# Designing a minibinder for an N-acetyltransferase domain-containing protein

The target is an N-acetyltransferase domain-containing protein from Gammaproteobacteria.

Target sequence: MISPSGFLNASKRFEQLRSIAREVTSENLSEIYHDYASIRLAGIDSEALRCSETWLDHECSRPRAEWSWSEAAKIYRQRHPKRFELSIWYDDKLCGLSYGRPSYASTRMRIELIEGAPRAGNPLGPRRVVPITIMNATAYAGILGAKELRIMRPARALIGYYESLDFTYVESTGAEHFPDYLFKVLR

Starting binder: MDESKEVIQYLIDNLGVLKYVLDEMEKMEGEVVSAEAVMSGDPEAQKKLMSFVKKNKEKFDDYI

The two are predicted to dock like this:
């Protein structure tokens, strides 16, 4: 039969690439934030998933609880070995989670799910969670050779904020086309 | 997991994209494949769809 190690090697390879991207991002954080030593970047493990369950009680962070990070993790782990995957921690507090994936030809890196911890319990706040997520997604996109970073179906309240970070908003063309997104060209 | 099965499942879950790709397939190659056949698991329909998508990978990279 097909080599079982071929599949396992591919999954392990992309986890290694994700780890490299997080390491590059962590090095860049030391040039930006004086408290960078408190910031840890990791994958989305069971501890992160458990912490995220408390976010469902704070609907202001996510207007409706229409999905859970645990359900997302099952789908992304099963279907998207090349996925972007990030948890952001400040000391022992979970501050942000994100999932994404490259497009089929890998010319776009799509951030599909992004959420910061509720403001009250988030030492980083949205002002740092989002830029750190973008930095890590950019690093990982670079490793995969993507030319463009996209934020899919952005929350309406955040579009202006993302535009201030040099993203361009593209409206959905209706029910027949791709959903709305923000994009930024990568060098 | 098979990359072709992943793409097919994505298209089934995103019918607007599926419709667009099938319309482009008819326009570009004259090949008519129904969304219903793809969704029902018709192996010939899915094979034709994947062959077209693979051949035009970069064209559809905005959508898939």
């Amino acid at each position: 039969m097909i080599s079982p190690s071929g599949f396992l090697n591919a999954s392990k390879r992309f986890e290694q690439l994700r780890s490299i991207a997080r390491e590059v991002t962590s090095e860049n954080l030391s040039e930006i934030y004086h408290d960078y030593a408190s910031i840890r970047l990791a994958g989305i493990d069971s501890e992160a998933l458990r912490c995220s369950e408390t976010w469902l009680d704070h609907e202001c962070s996510r207007p409706r609880a229409e999905w859970s990070w645990s359900e997302a993790a099952k789908i992304y782990r099963q279907r998207h070995p090349k996925r972007f995957e990030l948890s952001i921690w400040y000391d022992d507090k979970l501050c942000g989670l994100s999932y994404g994936r490259p497009s089929y030809a890998s010319t776009r890196m799509r951030i599909e799910l992004i959420e910061g911890a509720p403001r009250a319990g988030n030492p980083l706040g949205p002002r740092r969670v989002v830029p750190i997520t973008i930095m890590n997604a950019t690093a990982y996109a670079g490793i995969l050779g993507a030319k463009e970073l996209r934020i899919m179906r952005p929350a309406r309240a955040l579009i202006g904020y993302y535009e201030s970070l040099d993203f361009t908003y593209v409206e959905s063309t209706g029910a027949e086309h791709f959903p709305d997104y923000l994009f930024k060209v990568l060098r | 997991m098979d990359e072709s099965k992943e793409v097919i499942q994505y298209l089934i879950d995103n019918l607007g994209v599926l419709k667009y790709v099938l319309d482009e397939m008819e326009k570009m190659e004259g090949e008519v494949v129904s969304a219903e056949a793809v969704m029902s698991g018709d192996p010939e329909a899915q094979k034709k769809l994947m062959s077209f998508v693979k051949k035009n990978k970069e064209k559809f990279d905005d959508y898939i």

Every structure and every shift in binding described here is a computational prediction, not a measurement.

## Helix 4 and the binder's tail

Design 1 changes the starting binder's Lys54 to Asn and Asp61 to Gln. Lys54 only grazes target Tyr104, while Asp61 hydrogen-bonds to the target's Ser103 and Thr107 and to the backbone of the loop that holds them. Predicted binding is weaker, so the starting binder remains the working design. The model cannot place the variant reliably. Gln is longer than Asp and uncharged, so it may suit that loop less well, although the two changes are not tested separately.

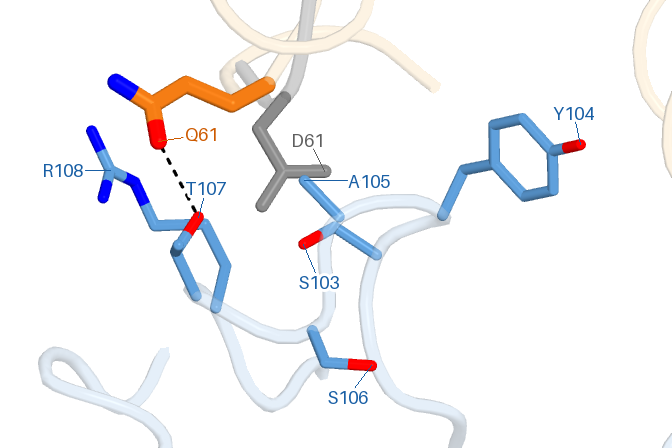
Asp61 to Gln beside target residues Ser103 to Arg108, with the old side chain gray, the new one orange and the target blue. Here and below, any dashes link polar atoms that lie close in one sampled model; the text goes by what most predictions agree on, which may be fewer bonds.

Design 2 changes Gln9 to Phe, Val53 to Leu and Tyr63 to His. The old residues rest against target Arg79, Tyr104 and Phe178, respectively. Predicted affinity is about the same, and the changes are not kept. Phe9 and His63 retain their predecessors' partners, while Leu53 only brushes Tyr104. Largely preserved contacts probably explain the even result.

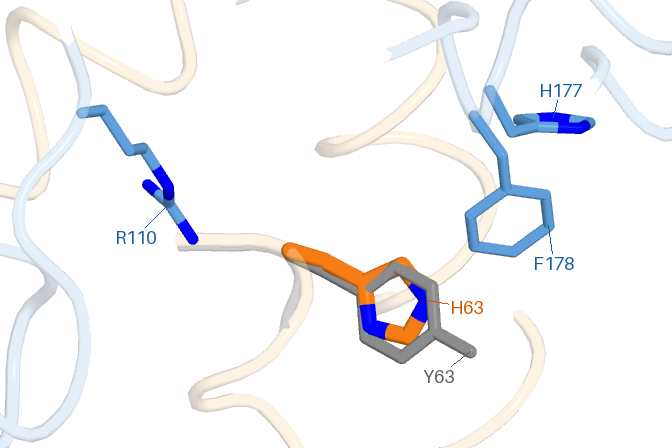
Tyr63 to His near target Arg110, His177 and Phe178.

Design 3 changes Met1 to Asp, Val53 to Ile and Asp62 to Trp. Met1 lies against target Arg79, Val53 against target Tyr104, and Asp62 forms salt bridges with target Arg108 and Arg150. The result is a large predicted loss, with no dependable bound structure. Trp cannot offset the arginines' positive charge, which makes it the likeliest cause, though the other changes may contribute.

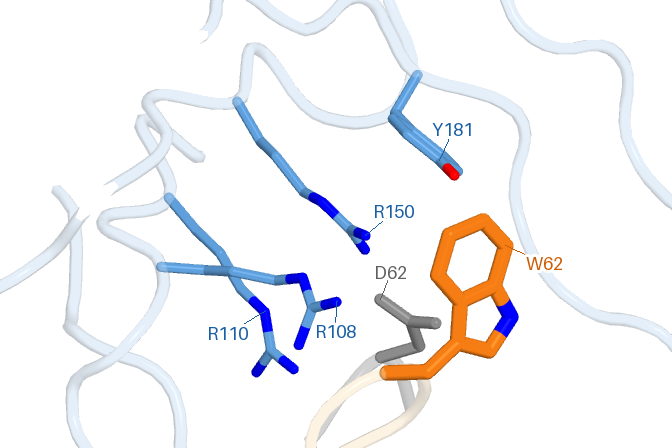
Asp62 to Trp among target Arg108, Arg110, Arg150 and Tyr181.

Design 4 changes Lys19 to His, Tyr63 to Phe and Ile64 to Trp. Lys19 has no stable partner on the target, and Tyr63 touches target Phe178. Ile64, the terminal residue, sits against target Tyr104 and uses its backbone to hydrogen-bond with Tyr104 and Arg110. The modelled interface deteriorates sharply, and the binder's position becomes uncertain. A bulky Trp could push that backbone out of place, but the hydroxyl removed at position 63 might also matter.

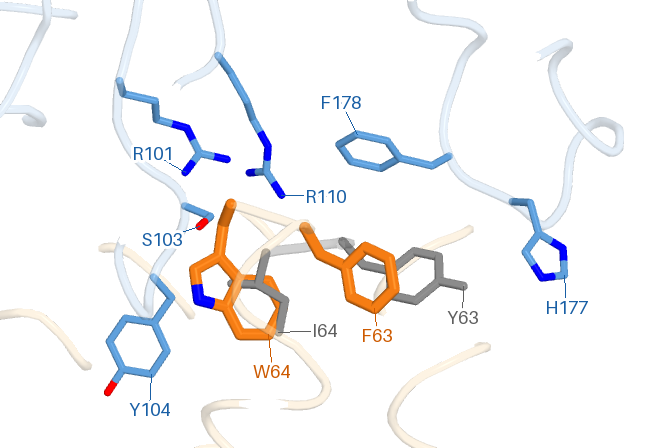
Ile64 to Trp and Tyr63 to Phe, overlaid on the working design's pose, near target Tyr104, Arg110 and Phe178.

Design 5 changes Met50 to Trp and Asp61 to Phe. Met50 makes glancing contact with target Tyr104, and Asp61 holds the surrounding loop through hydrogen bonds. Predicted affinity is far lower, and no trustworthy pose emerges. A Phe side chain cannot replace those bonds and probably crowds the loop, while Trp50 adds bulk of its own.

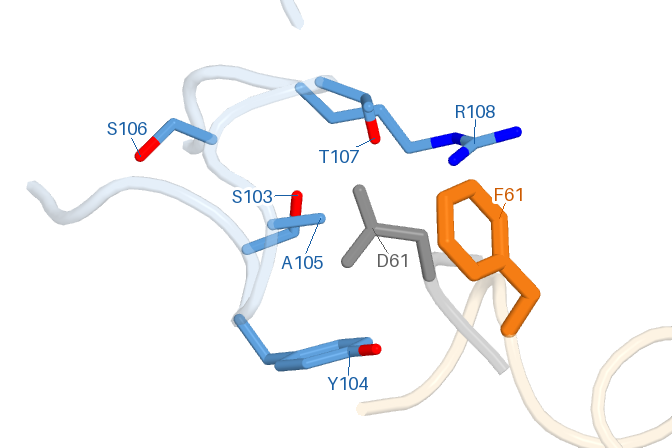
Asp61 to Phe beside target residues Ser103 to Arg108.

## Helix 1 and the tail, across the target's loops

Design 6 changes Asp2 to Ser, Gln9 to Phe and Tyr10 to Ile. Asp2 makes no lasting target contact, Gln9 touches target Arg79, and Tyr10 touches target Arg101. This brings a predicted gain and becomes the working design. Phe9 stays against Arg79, and Ile10 reaches target His80 as well as Arg101. Elsewhere, binder Asp61 gains a salt bridge to target Arg108, and binder Glu6 leaves Arg79. The smaller, branched Ile may let helix 1 settle more snugly. Phe9 brought no gain in design 2, which hints at Ile10 without isolating it.

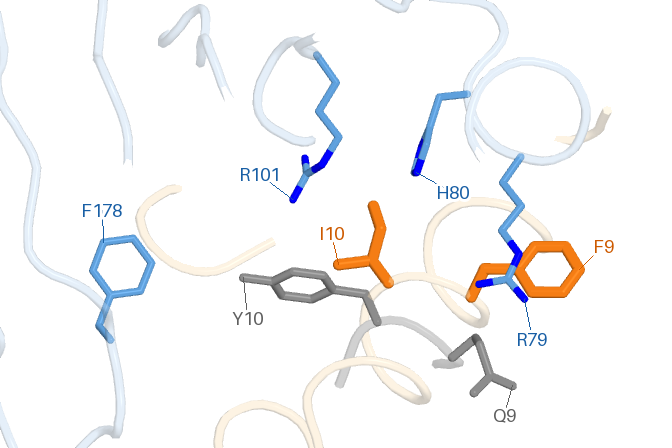
Tyr10 to Ile and Gln9 to Phe near target Arg79, His80 and Arg101.

Design 7 changes Ile10 to Met and Tyr63 to Phe, altering the contact with target His80 and Arg101 and the one with target Phe178. Although both changes look conservative, predicted binding is much weaker, and the complex cannot be modelled with confidence. Flexible Met may fit less well than Ile. Phe63 also appeared in design 4, so position 63 may instead need a polar group.

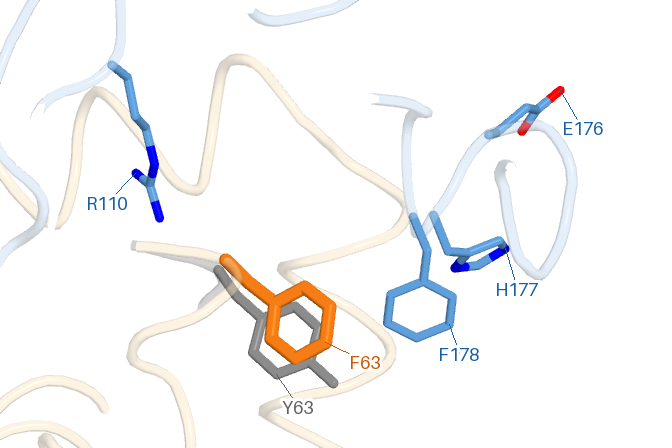
Tyr63 to Phe near target Arg110, Glu176, His177 and Phe178.

Design 8 changes Phe9 to Leu, Asp61 to Asn and Asp62 to Glu. Phe9 lies on target Arg79. Asp61 binds the target's Ser103 loop and Arg108, and Asp62 pairs with Arg108 and Arg150. The modelled interface deteriorates. Leu9 still touches Arg79, and Glu62 keeps the salt bridges and adds a hydrogen bond to target Tyr181. Asn61 preserves the loop hydrogen bonds but loses the salt bridge, and binder Glu3 loses its own with target Lys82. The missing charge at 61 may be responsible, since neutral Asn should accept hydrogen bonds less strongly than Asp.

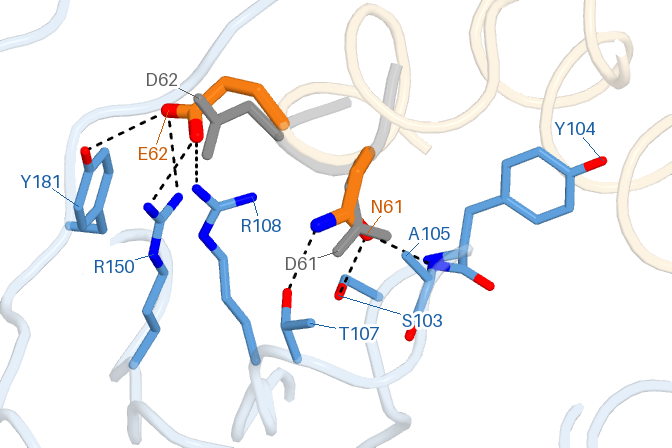
Asp61 to Asn and Asp62 to Glu near target Ser103, Thr107, Arg108, Arg150 and Tyr181.

## The start of helix 1

Design 9 changes Met1 to Val, Glu6 to Leu and Ile10 to His. Met1 touches target Arg79, Glu6 hydrogen-bonds to target His80, and Ile10 nestles against His80 and Arg101. A large predicted loss follows, leaving the binder without a well-defined position. Leu cannot make the hydrogen bond, and His puts a polar ring where a hydrocarbon fitted, so the hold on His80 probably suffers from both sides.

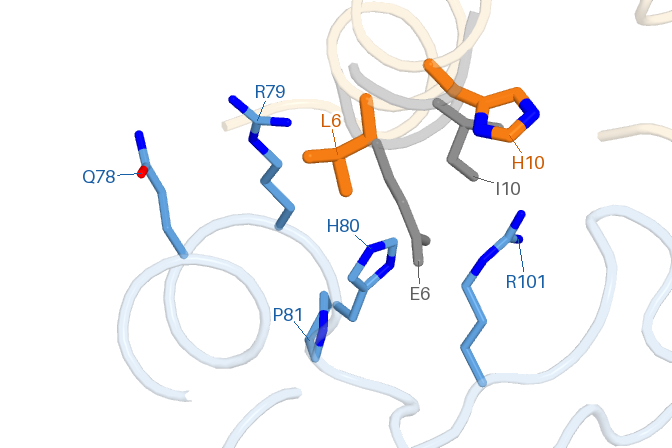
Glu6 to Leu and Ile10 to His near target Arg79, His80 and Arg101.

Design 10 changes Ser2 to Asp, Glu6 to Lys and Lys54 to Pro. Ser2 has no regular target partner, Glu6 bonds to target His80, and Lys54 skims target Tyr104. Predicted affinity is much lower, and again the placement is unreliable. Asp2 merely restores the starting residue, so the other changes are more suspect. Lys6 brings positive charge near target Arg79 and Lys82, and proline is likely to disrupt helix 4.

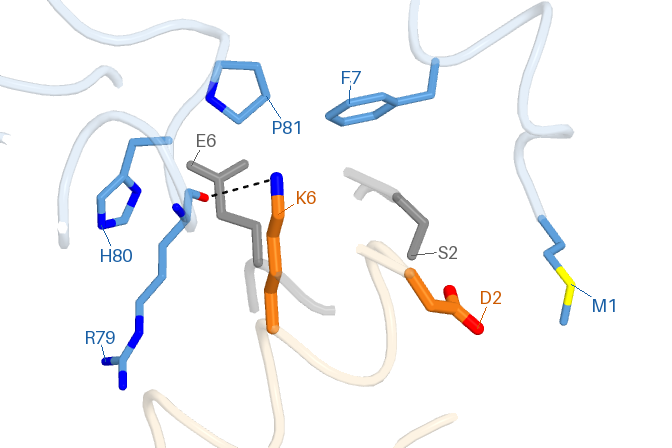
Glu6 to Lys and Ser2 to Asp near the target's Met1, Phe7, Arg79 and His80.

## Around the target's Tyr104 and Phe178

Design 11 changes Val53 to Leu and Tyr63 to Asn, at the contacts with target Tyr104 and Phe178. The modelled interface improves, and this is the new working design. Leu53 lies against Tyr104, and Asn63 hydrogen-bonds to the backbone of target His177. Binder Asp61 now presses on target Thr107, although its salt bridge to Arg108 disappears, as does the one between binder Glu3 and target Lys82. Those bridges are evidently not required for a predicted gain. A smaller polar residue may ease the tail's fit, or Leu may cover Tyr104 better, though Leu53 gave no gain in design 2.

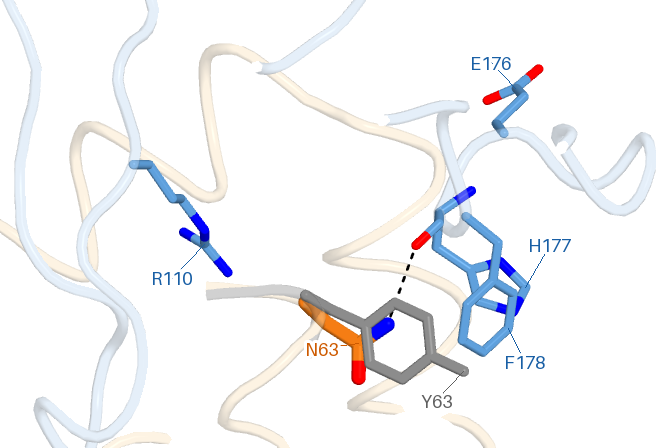
Tyr63 to Asn near target Glu176, His177 and Phe178.

Design 12 changes Ile12 to Gln, Lys54 to Asn and Asn63 to His. Ile12 has no steady role at the interface, Lys54 grazes target Tyr104, and Asn63 bonds to target His177. Predicted binding is essentially unchanged, and the working design stays. Asn54 hydrogen-bonds to Tyr104 and His63 to target Glu176, while binder Leu53 gains a backbone bond to Tyr104 and Asp62 touches target Phe178. Extra contacts need not help, perhaps because exposed polar groups give up bonds to water to make them. Asn54 is tolerated here, which points toward Gln61 as the problem in design 1.

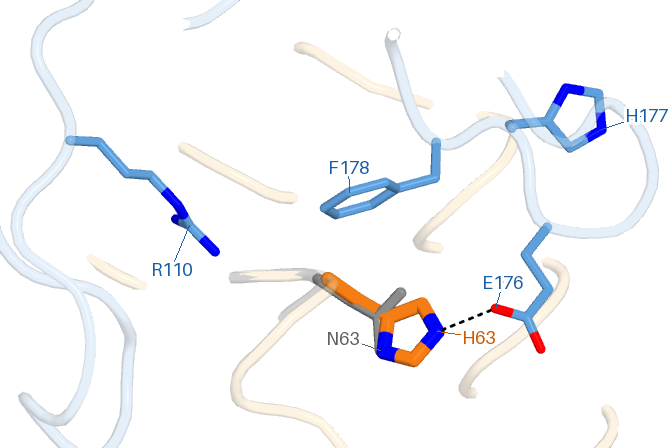
Asn63 to His near target Arg110, Glu176, His177 and Phe178.

Design 13 changes Glu58 to Lys and Asn63 to His. Glu58 has no consistent target contact, and Asn63 bonds to the backbone of target His177. There is no clear predicted gain or loss, and neither change is kept. Lys58 finds no stable partner, and His63 rests on target Phe178. That contact may compensate for the lost hydrogen bond.

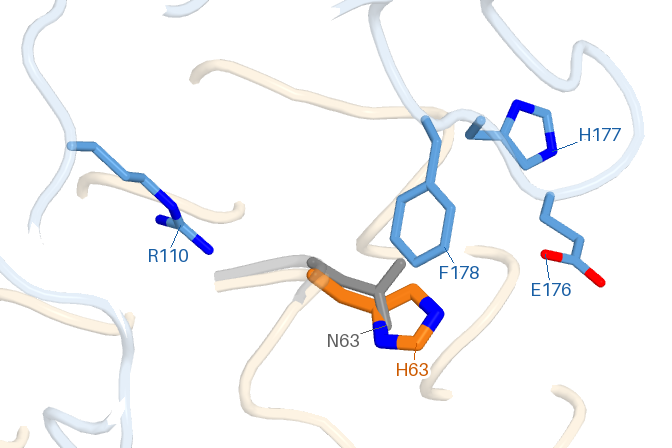
Asn63 to His shown with target Glu176, His177 and Phe178.

Design 14 changes Glu3 to Arg and Asp61 to Glu. Glu3 lightly touches target Tyr104, and Asp61 hydrogen-bonds along the target's Ser103 to Thr107 loop. Predicted binding is far weaker. Arg3 bonds to the backbone of Ser103 and Tyr104 but sits close to the likewise positive target Lys82. Glu61 keeps the loop bonds and also reaches target Ser106, yet binder Leu53 comes off Tyr104 and Asp62 loses its backbone bond to target Arg110. Charge repulsion could explain the result, as could the longer Glu shifting helix 4.

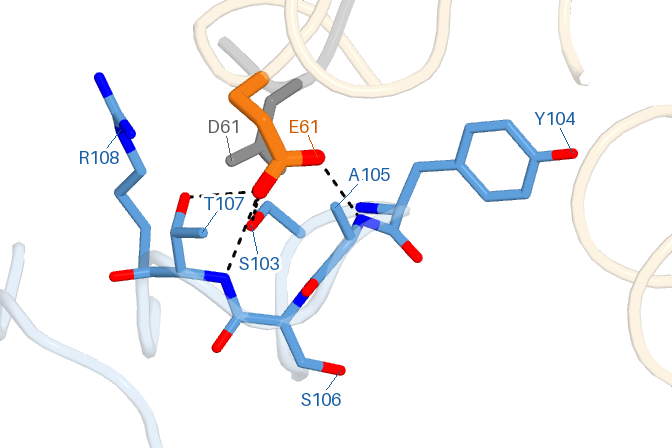
Asp61 to Glu beside target residues Ser103 to Arg108.

Design 15 changes Val32 to Thr, Ser51 to Ala and Asn63 to His. Of the old residues, only Asn63 engages the target steadily, through His177. The modelled interface holds level, so the working design is retained. Thr32 and Ala51 form no lasting contacts, while His63 bonds to target Glu176 and touches Phe178. His and Asn seem roughly interchangeable here.

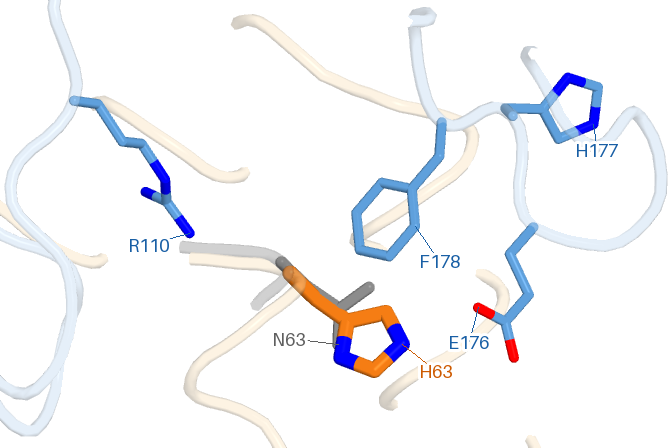
Asn63 to His alongside target Arg110, Glu176 and Phe178.

## The margins of the interface

Design 16 changes Ile8 to Met, Leu15 to Pro and Glu58 to Lys, none of which starts with a stable target contact. Predicted affinity is higher, and all three changes are carried forward. Met8 and Pro15 still have no steady partner, and Lys58 only brushes target Ala105. The contacts do not explain the gain. Since Lys58 brought none in design 13, an effect of Met8 or Pro15 on the binder's own fold is possible.

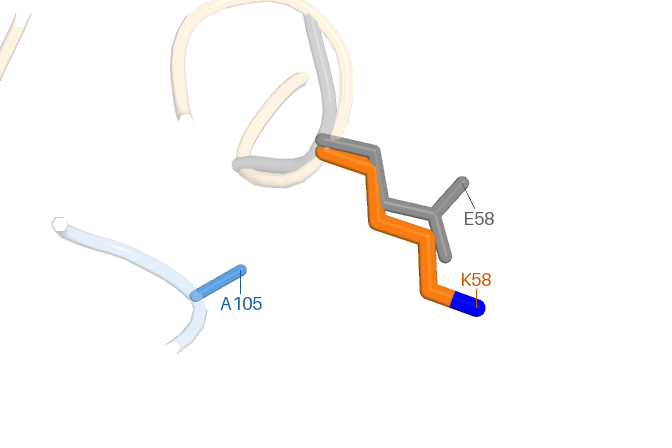
Glu58 to Lys near target Ala105.

## The whole interface

Design 16 is the best overall, with a confidently modelled interface and much stronger predicted binding than the starting binder. It carries Ser2, Met8, Phe9, Ile10, Pro15, Leu53, Lys58 and Asn63.

Final binder: MSESKEVMFILIDNPGVLKYVLDEMEKMEGEVVSAEAVMSGDPEAQKKLMSFLKKNKKKFDDNI

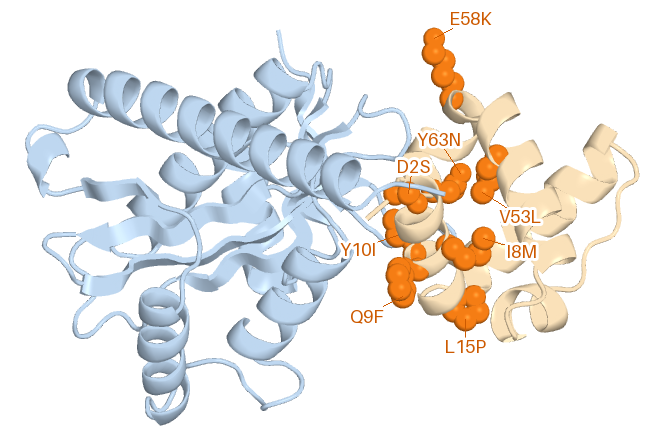
The final complex, with the target pale blue, the binder pale orange and side chains that differ from the start as orange spheres.

At the binder's tail, the predictions favor a short, acidic Asp61 for the target's Ser103 to Thr107 loop. Every design that replaces it has lower predicted affinity, though always alongside other changes. They also favor an acid at 62 for target Arg108 and Arg150, and Ile64 with its backbone bonded to target Tyr104 and Arg110. Position 63 suits a modest polar residue, Asn or His. In the final model, Asn63 rests on target Phe178.

Target Tyr104 is covered by the binder's Val7, Leu53, Ile64 and the long side chain of Lys57. Along helix 1, the predictions favor Glu6 and a compact, hydrophobic Ile10 at target His80. Binder Met1, Phe9 and Asp13 surround target Arg79, with Asp13 supplying a salt bridge, and Glu3 pairs with target Lys82.

With the caution that changes were tested in groups, the predictions argue against large aromatics at binder positions 61, 62 and 64, Phe at 63, positive charge at 3 or 6, and proline within helix 4.